# Fitting a minibinder to a DUF6973 protein

Target, a DUF6973 domain-containing protein from Paenibacillaceae: MAVHLQMVEEVEQGLITTDEQAWARMAELAALDLPEPIQPFAAYVGSFLTTVGEMAAAILAVGPIDAYTAKSCADTAFEKAGTSGYTGVEDGKQDAFRHAYWNVLMSRDIGTSQAKKVADIHEDYNPGTALANEMDLWNNSVGRNIWSAYPSSSDDSNNALVTETKSKLNAGLMKYIKNGAIVWTNA

Starting binder, 67 residues: MTNEEKLKELAQIREVIKKAKEEEPGNYVLAFLLVPLSKLEKYVKEGGNKDKEVKKEIESLKKFIKQ

Predicted complex (target, then binder):
């Protein structure tokens, strides 16, 4: 897990920009005896790409640069969901926001096709009830559609995309679970 | 799960990864997995008490190696 944390930082900083560089750096870091942070053993509620197997699957599916970029997007989505003002960390409106917004950021940064692969892997590795899985897949797809419809001339900063994602959630385009049933986010 | 049961599961995962690595020696993801696996084994051997997190990691690794 220390390797993943270092890789995310180096990809974020633009120090590693190609999959070939990323594979070489991963091999170099794996040979080092890095301090093990407590975070590799913690799965925060609502966090994405938090286990070794899930991250390995993402790396194989989309390549290490896009996988580590997706993890950076996941960390941002966790942070912004926590300060969004929505309630319902699991299956509620905050959960809907976090899933959609993660997919907005991934679509921006790695492309919609790569974003779908990563999001599907996350849901496969973290199954819930059939209703929760259906809800999460829907909210993931809404996020990718938000980005696809977003004008190329518009501000695409993290904060601008928070505003856009909240607008779509408030308009009822996403789903959450209320009293055991999937409902629209304006219900 | 007892710590003995956790270590047995991790040893089984390690054997699967080692065999896969012999068949695909250039697969860097396999080499990468051995590092966090070893650290997880050490944590459990030293009496680590985050049982839920360890179980989730074991389940994730088992899912990955099953494909």
């Amino acid at each position: 897990m220390a390797v993943h944390l270092q890789m995310v930082e180096e990809v974020e900083q633009g120090l590693i920009t190609t999959d070939e560089q990323a594979w070489a750096r991963m091999a170099e870091l794996a040979a080092l005896d890095l301090p093990e942070p407590i975070q590799p053993f913690a799965a925060y509620v609502g966090s994405f790409l938090t286990t070794v197997g899930e991250m390995a699957a993402a790396i194989l599916a989309v390549g290490p640069i896009d996988a580590y970029t997706a993890k950076s997007c996941a960390d941002t989505a966790f942070e912004k969901a926590g300060t969004s003002g929505y309630t319902g960390v699991e299956d509620g409106k905050q959960d809907a926001f976090r899933h959609a917004y993660w997919n907005v950021l991934m679509s921006r940064d790695i492309g919609t096709s790569q974003a779908k692969k990563v999001a599907d892997i996350h849901e496969d590795y973290n199954p819930g009830t059939a209703l929760a899985n259906e809800m999460d897949l829907w909210n993931n797809s809404v996020g990718r559609n938000i980005w696809s419809a977003y004008p190329s001339s518009s501000d695409d900063s993290n904060n601008a995309l928070v505003t856009e994602t909240k607008s779509k959630l408030n308009a009822g385009l996403m789903k959450y679970i209320k009293n055991g049933a999937i409902v629209w986010t304006n219900a | 799960m007892t710590n003995e049961e956790k270590l047995k599961e991790l040893a089984q995962i390690r054997e699967v990864i080692k065999k896969a690595k012999e068949e695909e020696p250039g697969n860097y993801v396999l080499a990468f997995l051995l590092v966090p696996l070893s650290k997880l084994e050490k944590y459990v051997k030293e009496g680590g008490n985050k049982d839920k997190e360890v179980k989730k990691e074991i389940e994730s690794l088992k899912k990955f190696i099953k494909q």

The site on the target is largely helical. Binder helix 2 lies against target W23, M26 and A30, while helix 3 follows the target from T51 to L60 and reaches D124 and Y125. All structures and binding outcomes here are computed, and none is measured. Each trial mutates the running best, initially the starting binder.

## Helix 3 and the front of helix 2

Problem 1. Binder E57 touches target T51 and hydrogen-bonds to the V52 backbone, while binder F64 rests on target G53, A56, A57 and L60. What do E57K and F64D do?

Solution. Predicted binding is far weaker, with no reliable pose. Reversing a charge beside a backbone bond and putting a carboxylate on a nonpolar patch could each be responsible.

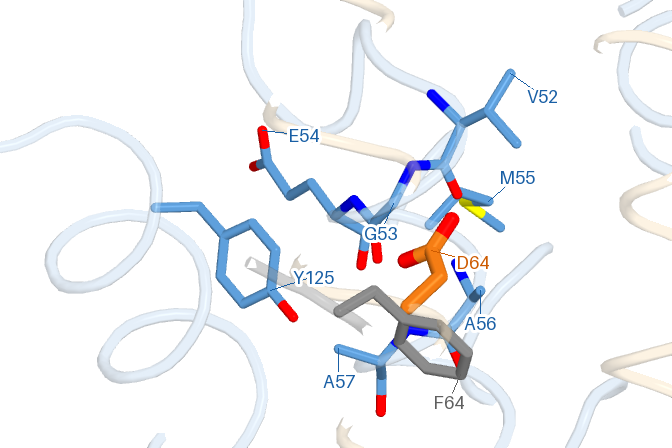
F64D near target G53, A56 and A57, overlaid on the earlier pose, with the old side chain gray, the new one orange and target residues blue. Here and below, any dashes link polar atoms that lie close in one sampled model; a bond that most other predictions lack is treated as absent in the text.

Problem 2. Binder K18, in helix 1, has no lasting target contact. What happens when K18E accompanies E57R?

Solution. Predicted affinity falls sharply, and the placement is uncertain. E57R is the likelier cause, since arginine cannot accept a backbone hydrogen bond as glutamate can.

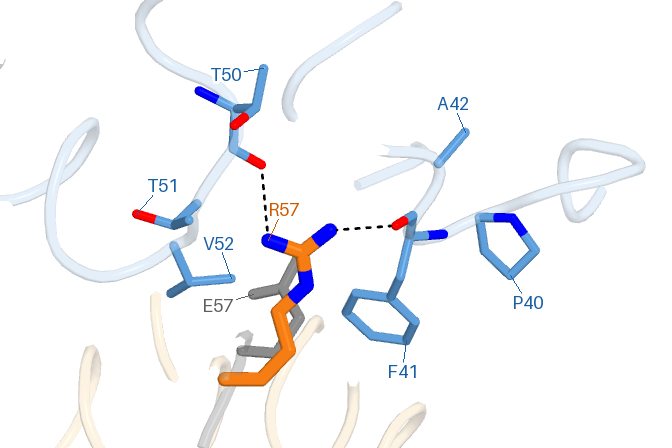
E57R near target F41, T51 and V52.

Problem 3. In binder helix 2, V29 touches target W23 and A56, and F32 touches target M26. How do V29I and F32Y fare?

Solution. Predicted binding is stronger, and this becomes the running best. I29 additionally reaches target I59 and L60, while Y32 adds target V3 and H4, hydrogen-bonding to the latter. Both modest extensions probably fill available space.

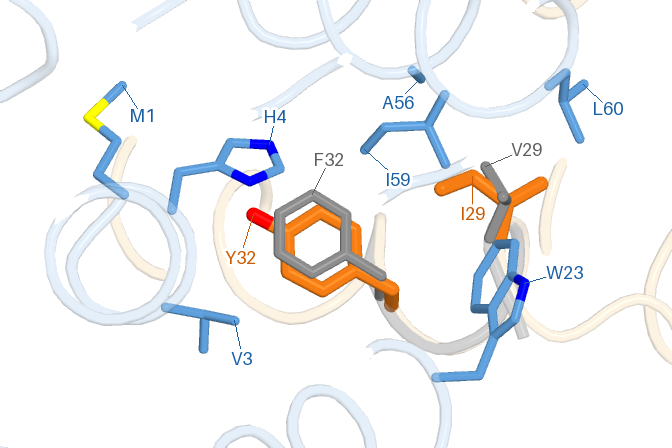
V29I and F32Y with target V3, H4, W23, I59 and L60.

Problem 4. Binder E53 grazes target A43, S60 hydrogen-bonds to target T51 and the G53 backbone, and F64 covers its nonpolar patch. What follows from E53L, S60L and F64Y?

Solution. Predicted affinity drops steeply, and no dependable pose emerges. Leucine cannot make serine's hydrogen bonds, and tyrosine's hydroxyl may sit poorly on the patch.

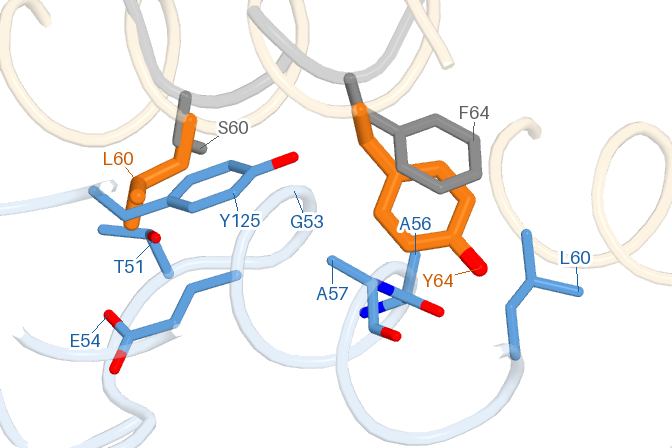
S60L and F64Y near target T51, G53 and A56, overlaid on the earlier pose.

Problem 5. With binder S60 left alone, what do E53L and F64K do at those same sites?

Solution. Again predicted binding is much weaker, without a trustworthy pose. Lysine probably substitutes badly for a flat ring against target A56, A57 and L60, although E53L may contribute.

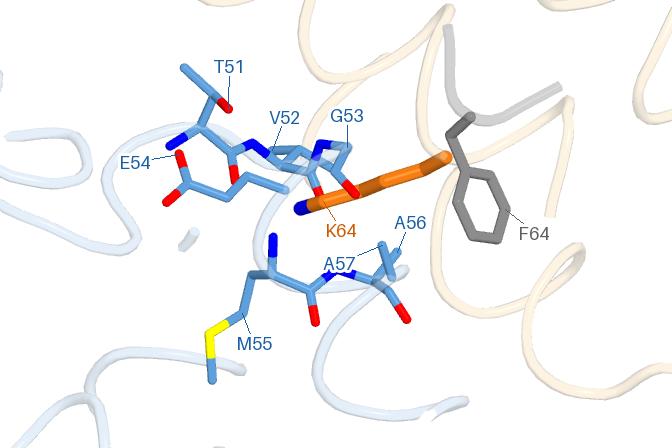
F64K near target G53, A56 and A57, overlaid on the earlier pose.

Problem 6. Binder V44 makes no consistent target contact, unlike E57 at target T51 and F64 at target A56. What about V44M, E57Q and F64Q?

Solution. A large fall in predicted affinity leaves the pose unresolved. Glutamine removes the charge at 57 and the aromatic surface at 64, and either may matter.

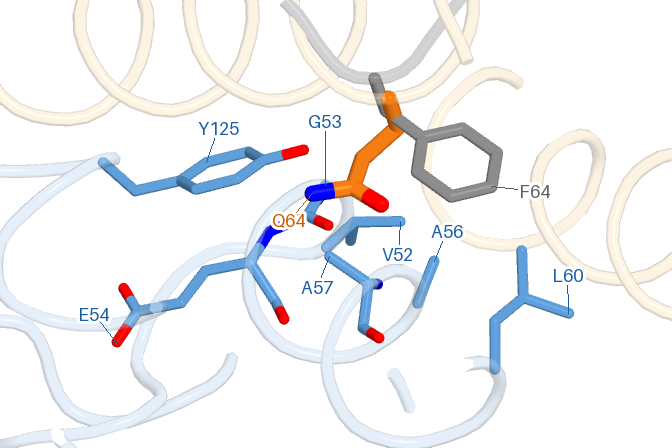
F64Q near target A56, A57 and L60, overlaid on the earlier pose.

Problem 7. Binder Y28 touches target W23 and bonds to the A27 backbone, S60 bonds to target T51, and K63 forms a salt bridge with target D124. How do Y28W, S60M and K63Y fare?

Solution. Predicted binding is far weaker, and the binder has no settled position. All three add bulk and disturb polar contacts; crowding at the small serine's site is one plausible cause.

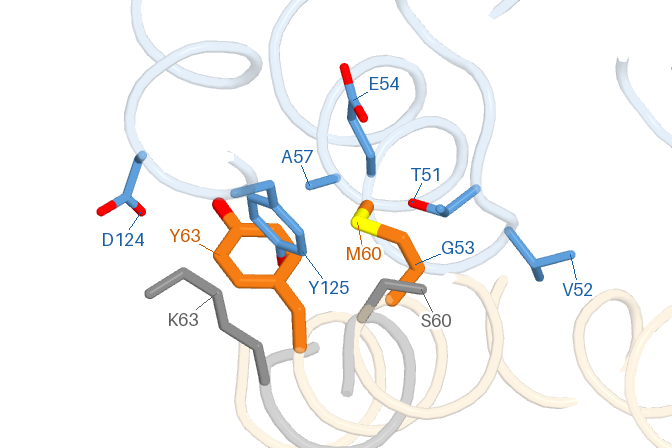
S60M and K63Y near target T51, G53, D124 and Y125, overlaid on the earlier pose.

Problem 8. Binder K56 touches target T51 and hydrogen-bonds to N126. What if K56Q joins E57D and F64L, beside target V52 and A56 respectively?

Solution. Predicted affinity falls heavily, with no credible pose. Aspartate keeps the charge and leucine the nonpolar character, so reach and shape may matter too, though K56Q clouds that reading.

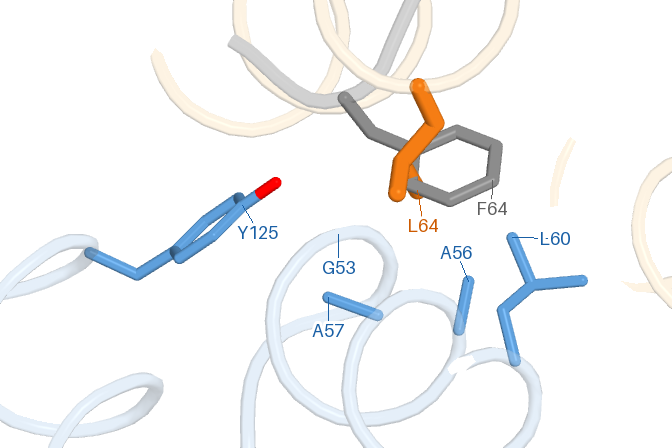
F64L with target G53, A56, A57 and L60.

Problem 9. Binder E53 skims target A43, and K56 meets target T51 and N126. What do E53V and K56H do?

Solution. Predicted binding is weaker. H56 preserves lysine's contacts and V53 gives up only a marginal one, so the contacts explain little. Valine's poor fit to helices might contribute.

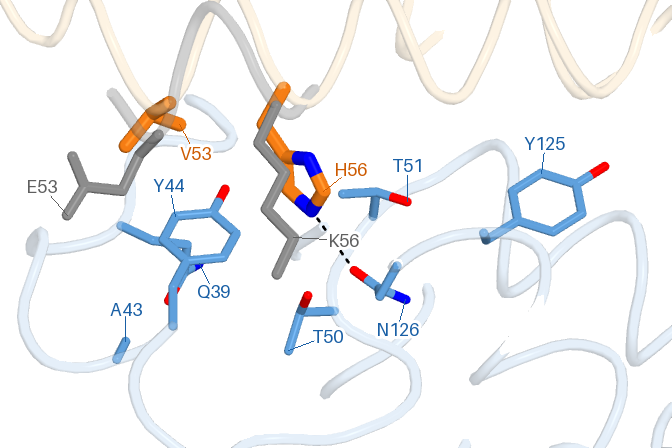
E53V and K56H with target A43, T51 and N126.

## The middle of helix 2 and the tip of helix 3

Problem 10. Binder Y28 lies against target W23 and A27, and P36 touches only target V52. What comes of Y28K and P36M?

Solution. Predicted affinity rises greatly, giving a new running best. K28 retains only target W23, but M36 spans target M1, V3 and V52. Binder L33 gains target A56 and binder K39 bonds to the target A30 backbone, while a few other contacts lapse. Replacing proline plausibly both regularizes the helix and fills a nonpolar gap, though the mutations are not tested separately.

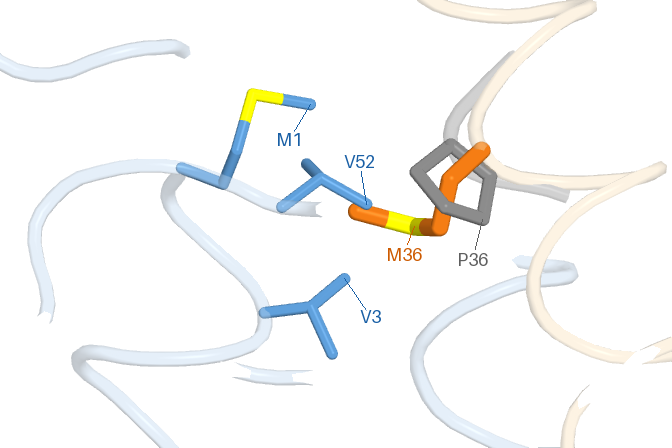
P36M with target M1, V3 and V52, the old binder overlaid on the new pose.

Problem 11. Binder K28 touches target W23, and K56 now only brushes target F41 and T51. What is the effect of K28A and K56D?

Solution. Predicted affinity falls. A28 still meets target W23 and D56 grazes T51, but the recent gains of binder L33 and K39 disappear as contacts form elsewhere. The shorter side chains may let the binder shift.

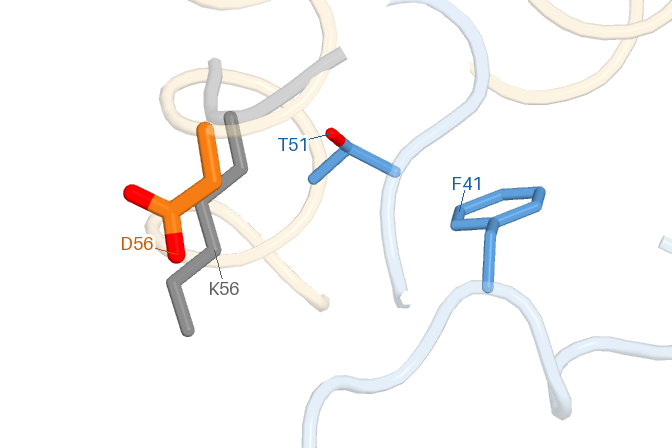
K56D with target F41 and T51.

Problem 12. Binder I29 touches target W23, A56, I59 and L60, and M36 touches target M1, V3 and V52. How do I29V and M36A fare?

Solution. Predicted binding is much weaker. V29 loses target I59, and A36 keeps only target V52. Since alanine favors helices, the result suggests that filling space matters here, beyond simply removing proline.

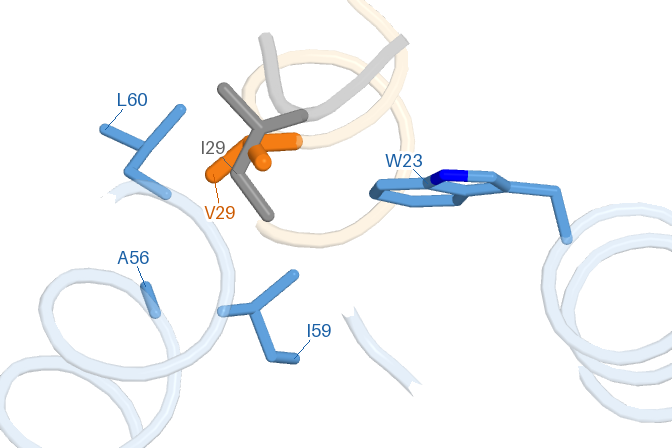
I29V with target W23, A56, I59 and L60.

Problem 13. Binder V35 touches target A30, K63 pairs with target D124 and lies on Y125, and terminal Q67 brushes both. What do V35L, K63M and Q67L do?

Solution. Predicted affinity rises, and all three carry forward into the running best. L35 keeps target A30, M63 touches D124 and Y125 without the salt bridge, and L67 skims Y125. Binder I29 loses target I59. The contacts offer no clear explanation, though leucine suits a helix better than valine.

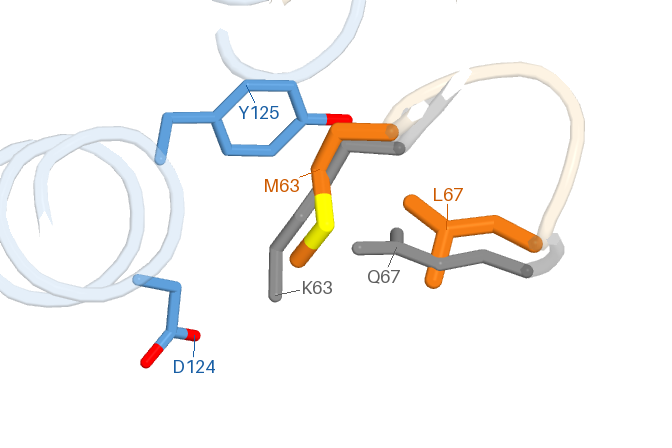
K63M and Q67L with target D124 and Y125.

## Helix 2 and the target's loops

Problem 14. Binder L40 touches target M1, and Y43 touches target I38. What happens with L40Y and Y43V?

Solution. Predicted binding is weaker. Y40 switches to target V52, V43 makes no stable contact, and binder K50 loses its bond to the target I38 backbone. Valine is probably too short to reach this loop.

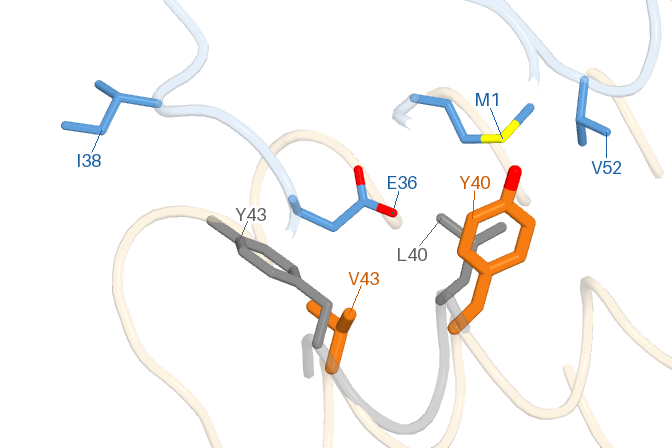
L40Y and Y43V with target M1, E36, I38 and V52.

Problem 15. Binder Y32 touches target V3, M26 and A30, L33 touches target A56, and K42 forms a salt bridge with target D33. How do Y32M, L33M and K42P fare?

Solution. The fall in predicted affinity is large. M33 keeps target A56, but M32 retains only M26 and P42 loses the salt bridge. Lost ring packing and a proline in the helix are both plausible causes.

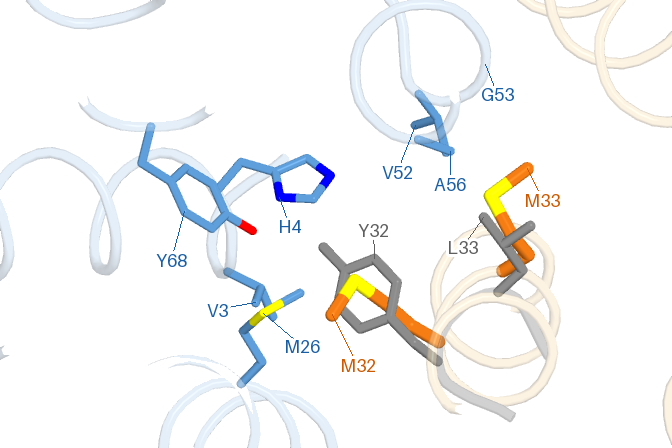
Y32M and L33M with target V3, M26 and A56.

Problem 16. Binder K39 bonds to the backbone of target A30 and L32, K50 to that of target I38, and E57 to target Y44 and the V52 backbone. What do K39F, K50N and E57Q do?

Solution. Predicted binding is far weaker. F39 touches target V3 and E36 but makes neither bond, and N50 merely grazes target Q39. Q57 trades target Y44 for F41 and the T50 backbone, keeping V52. Losing the lysine amines that reach the target backbone probably contributes.

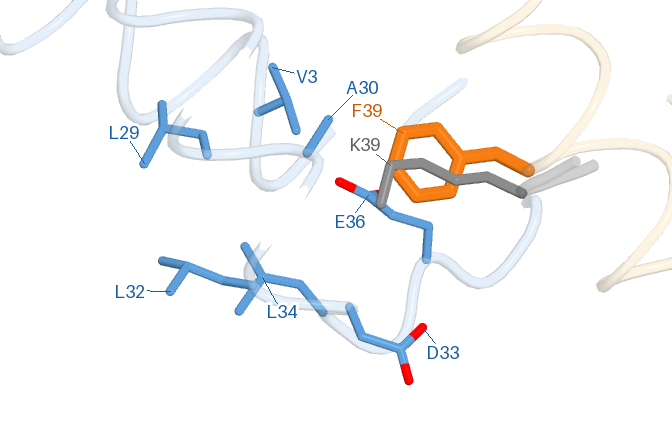
K39F with target V3, A30, L32 and E36.

Problem 17. Binder K28 touches target W23, L40 touches target M1, and M63 touches target D124 and Y125. What about K28L, L40F and M63L?

Solution. Predicted affinity is essentially unchanged, so the running best stays. L28 keeps target W23, F40 moves to V52, and L63 keeps Y125. These positions seem tolerant, and the ring at 40 points suspicion toward Y43V in trial 14.

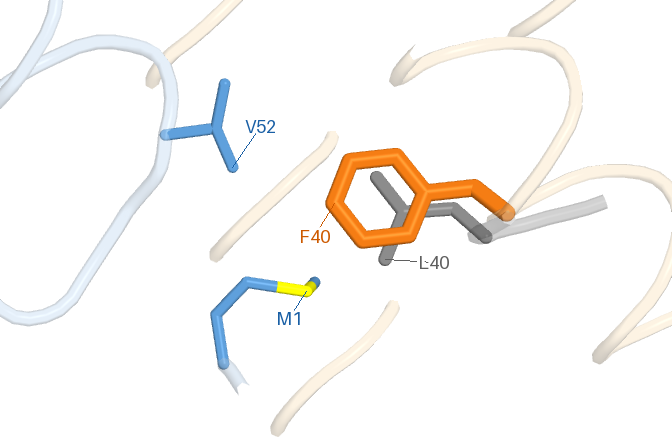
L40F with target M1 and V52.

Problem 18. Binder K39 bonds to target A30 and L32, while K56 and E57 both meet target Y44. What follows from K39P, K56L and E57L?

Solution. Predicted affinity plunges, and no pose is convincing. The mutations remove hydrogen-bonding groups from both helices, and proline may also distort helix 2.

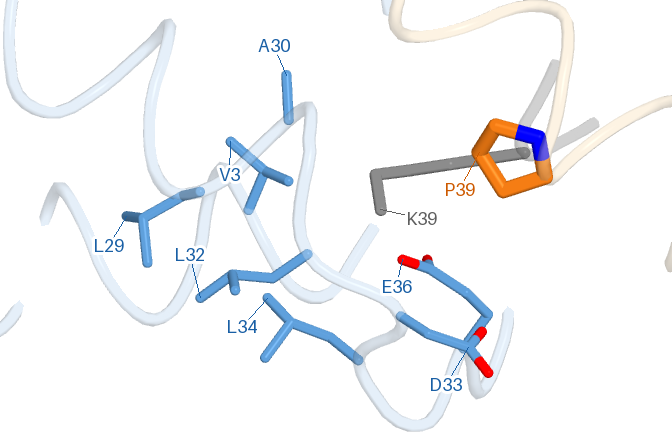
K39P near target A30, L32 and E36, overlaid on the earlier pose.

## What this target wants

The overall best comes from trial 13 and carries Y28K, V29I, F32Y, V35L, P36M, K63M and Q67L. Its modelled interface is confident, and its predicted binding is far stronger than the starting binder's.

Final binder: MTNEEKLKELAQIREVIKKAKEEEPGNKILAYLLLMLSKLEKYVKEGGNKDKEVKKEIESLKMFIKL

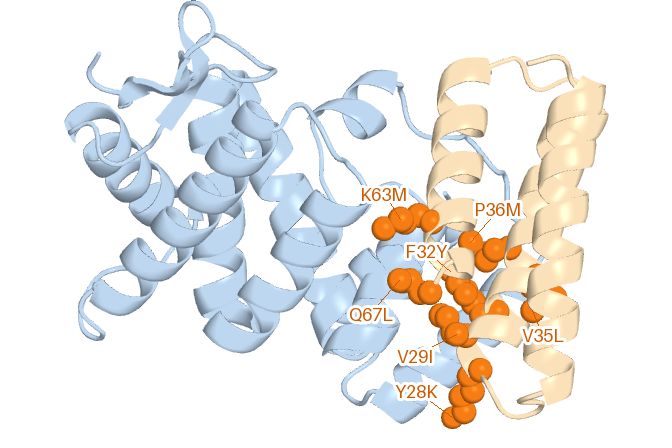
The final complex, target pale blue and binder pale orange, with side chains that differ from the start as orange spheres.

The predictions favor well-filled hydrophobic contacts along binder helix 2: isoleucine at 29 against target W23, A56 and L60, tyrosine at 32 against target V3, M26 and A30, and methionine at 36 across target M1, V3 and V52. Toward the target's loops, they favor lysine at binder 39 and 50 for backbone hydrogen bonds, lysine at 42 for target D33, and a large side chain at 43 for target I38.

On binder helix 3, they favor keeping E57 for target Y44 and V52, a small hydrogen-bonding S60 for target T51 and G53, and F64 on target A56, A57 and L60. Every trial altering one of these has much weaker predicted binding, though always with other mutations alongside. Binder positions 28, 40 and 63 appear more flexible, and the salt bridge to target D124 seems dispensable. The predictions argue against shrinking the helix 2 hydrophobes, introducing proline into that helix, or replacing buried hydrogen-bonding groups with nonpolar bulk.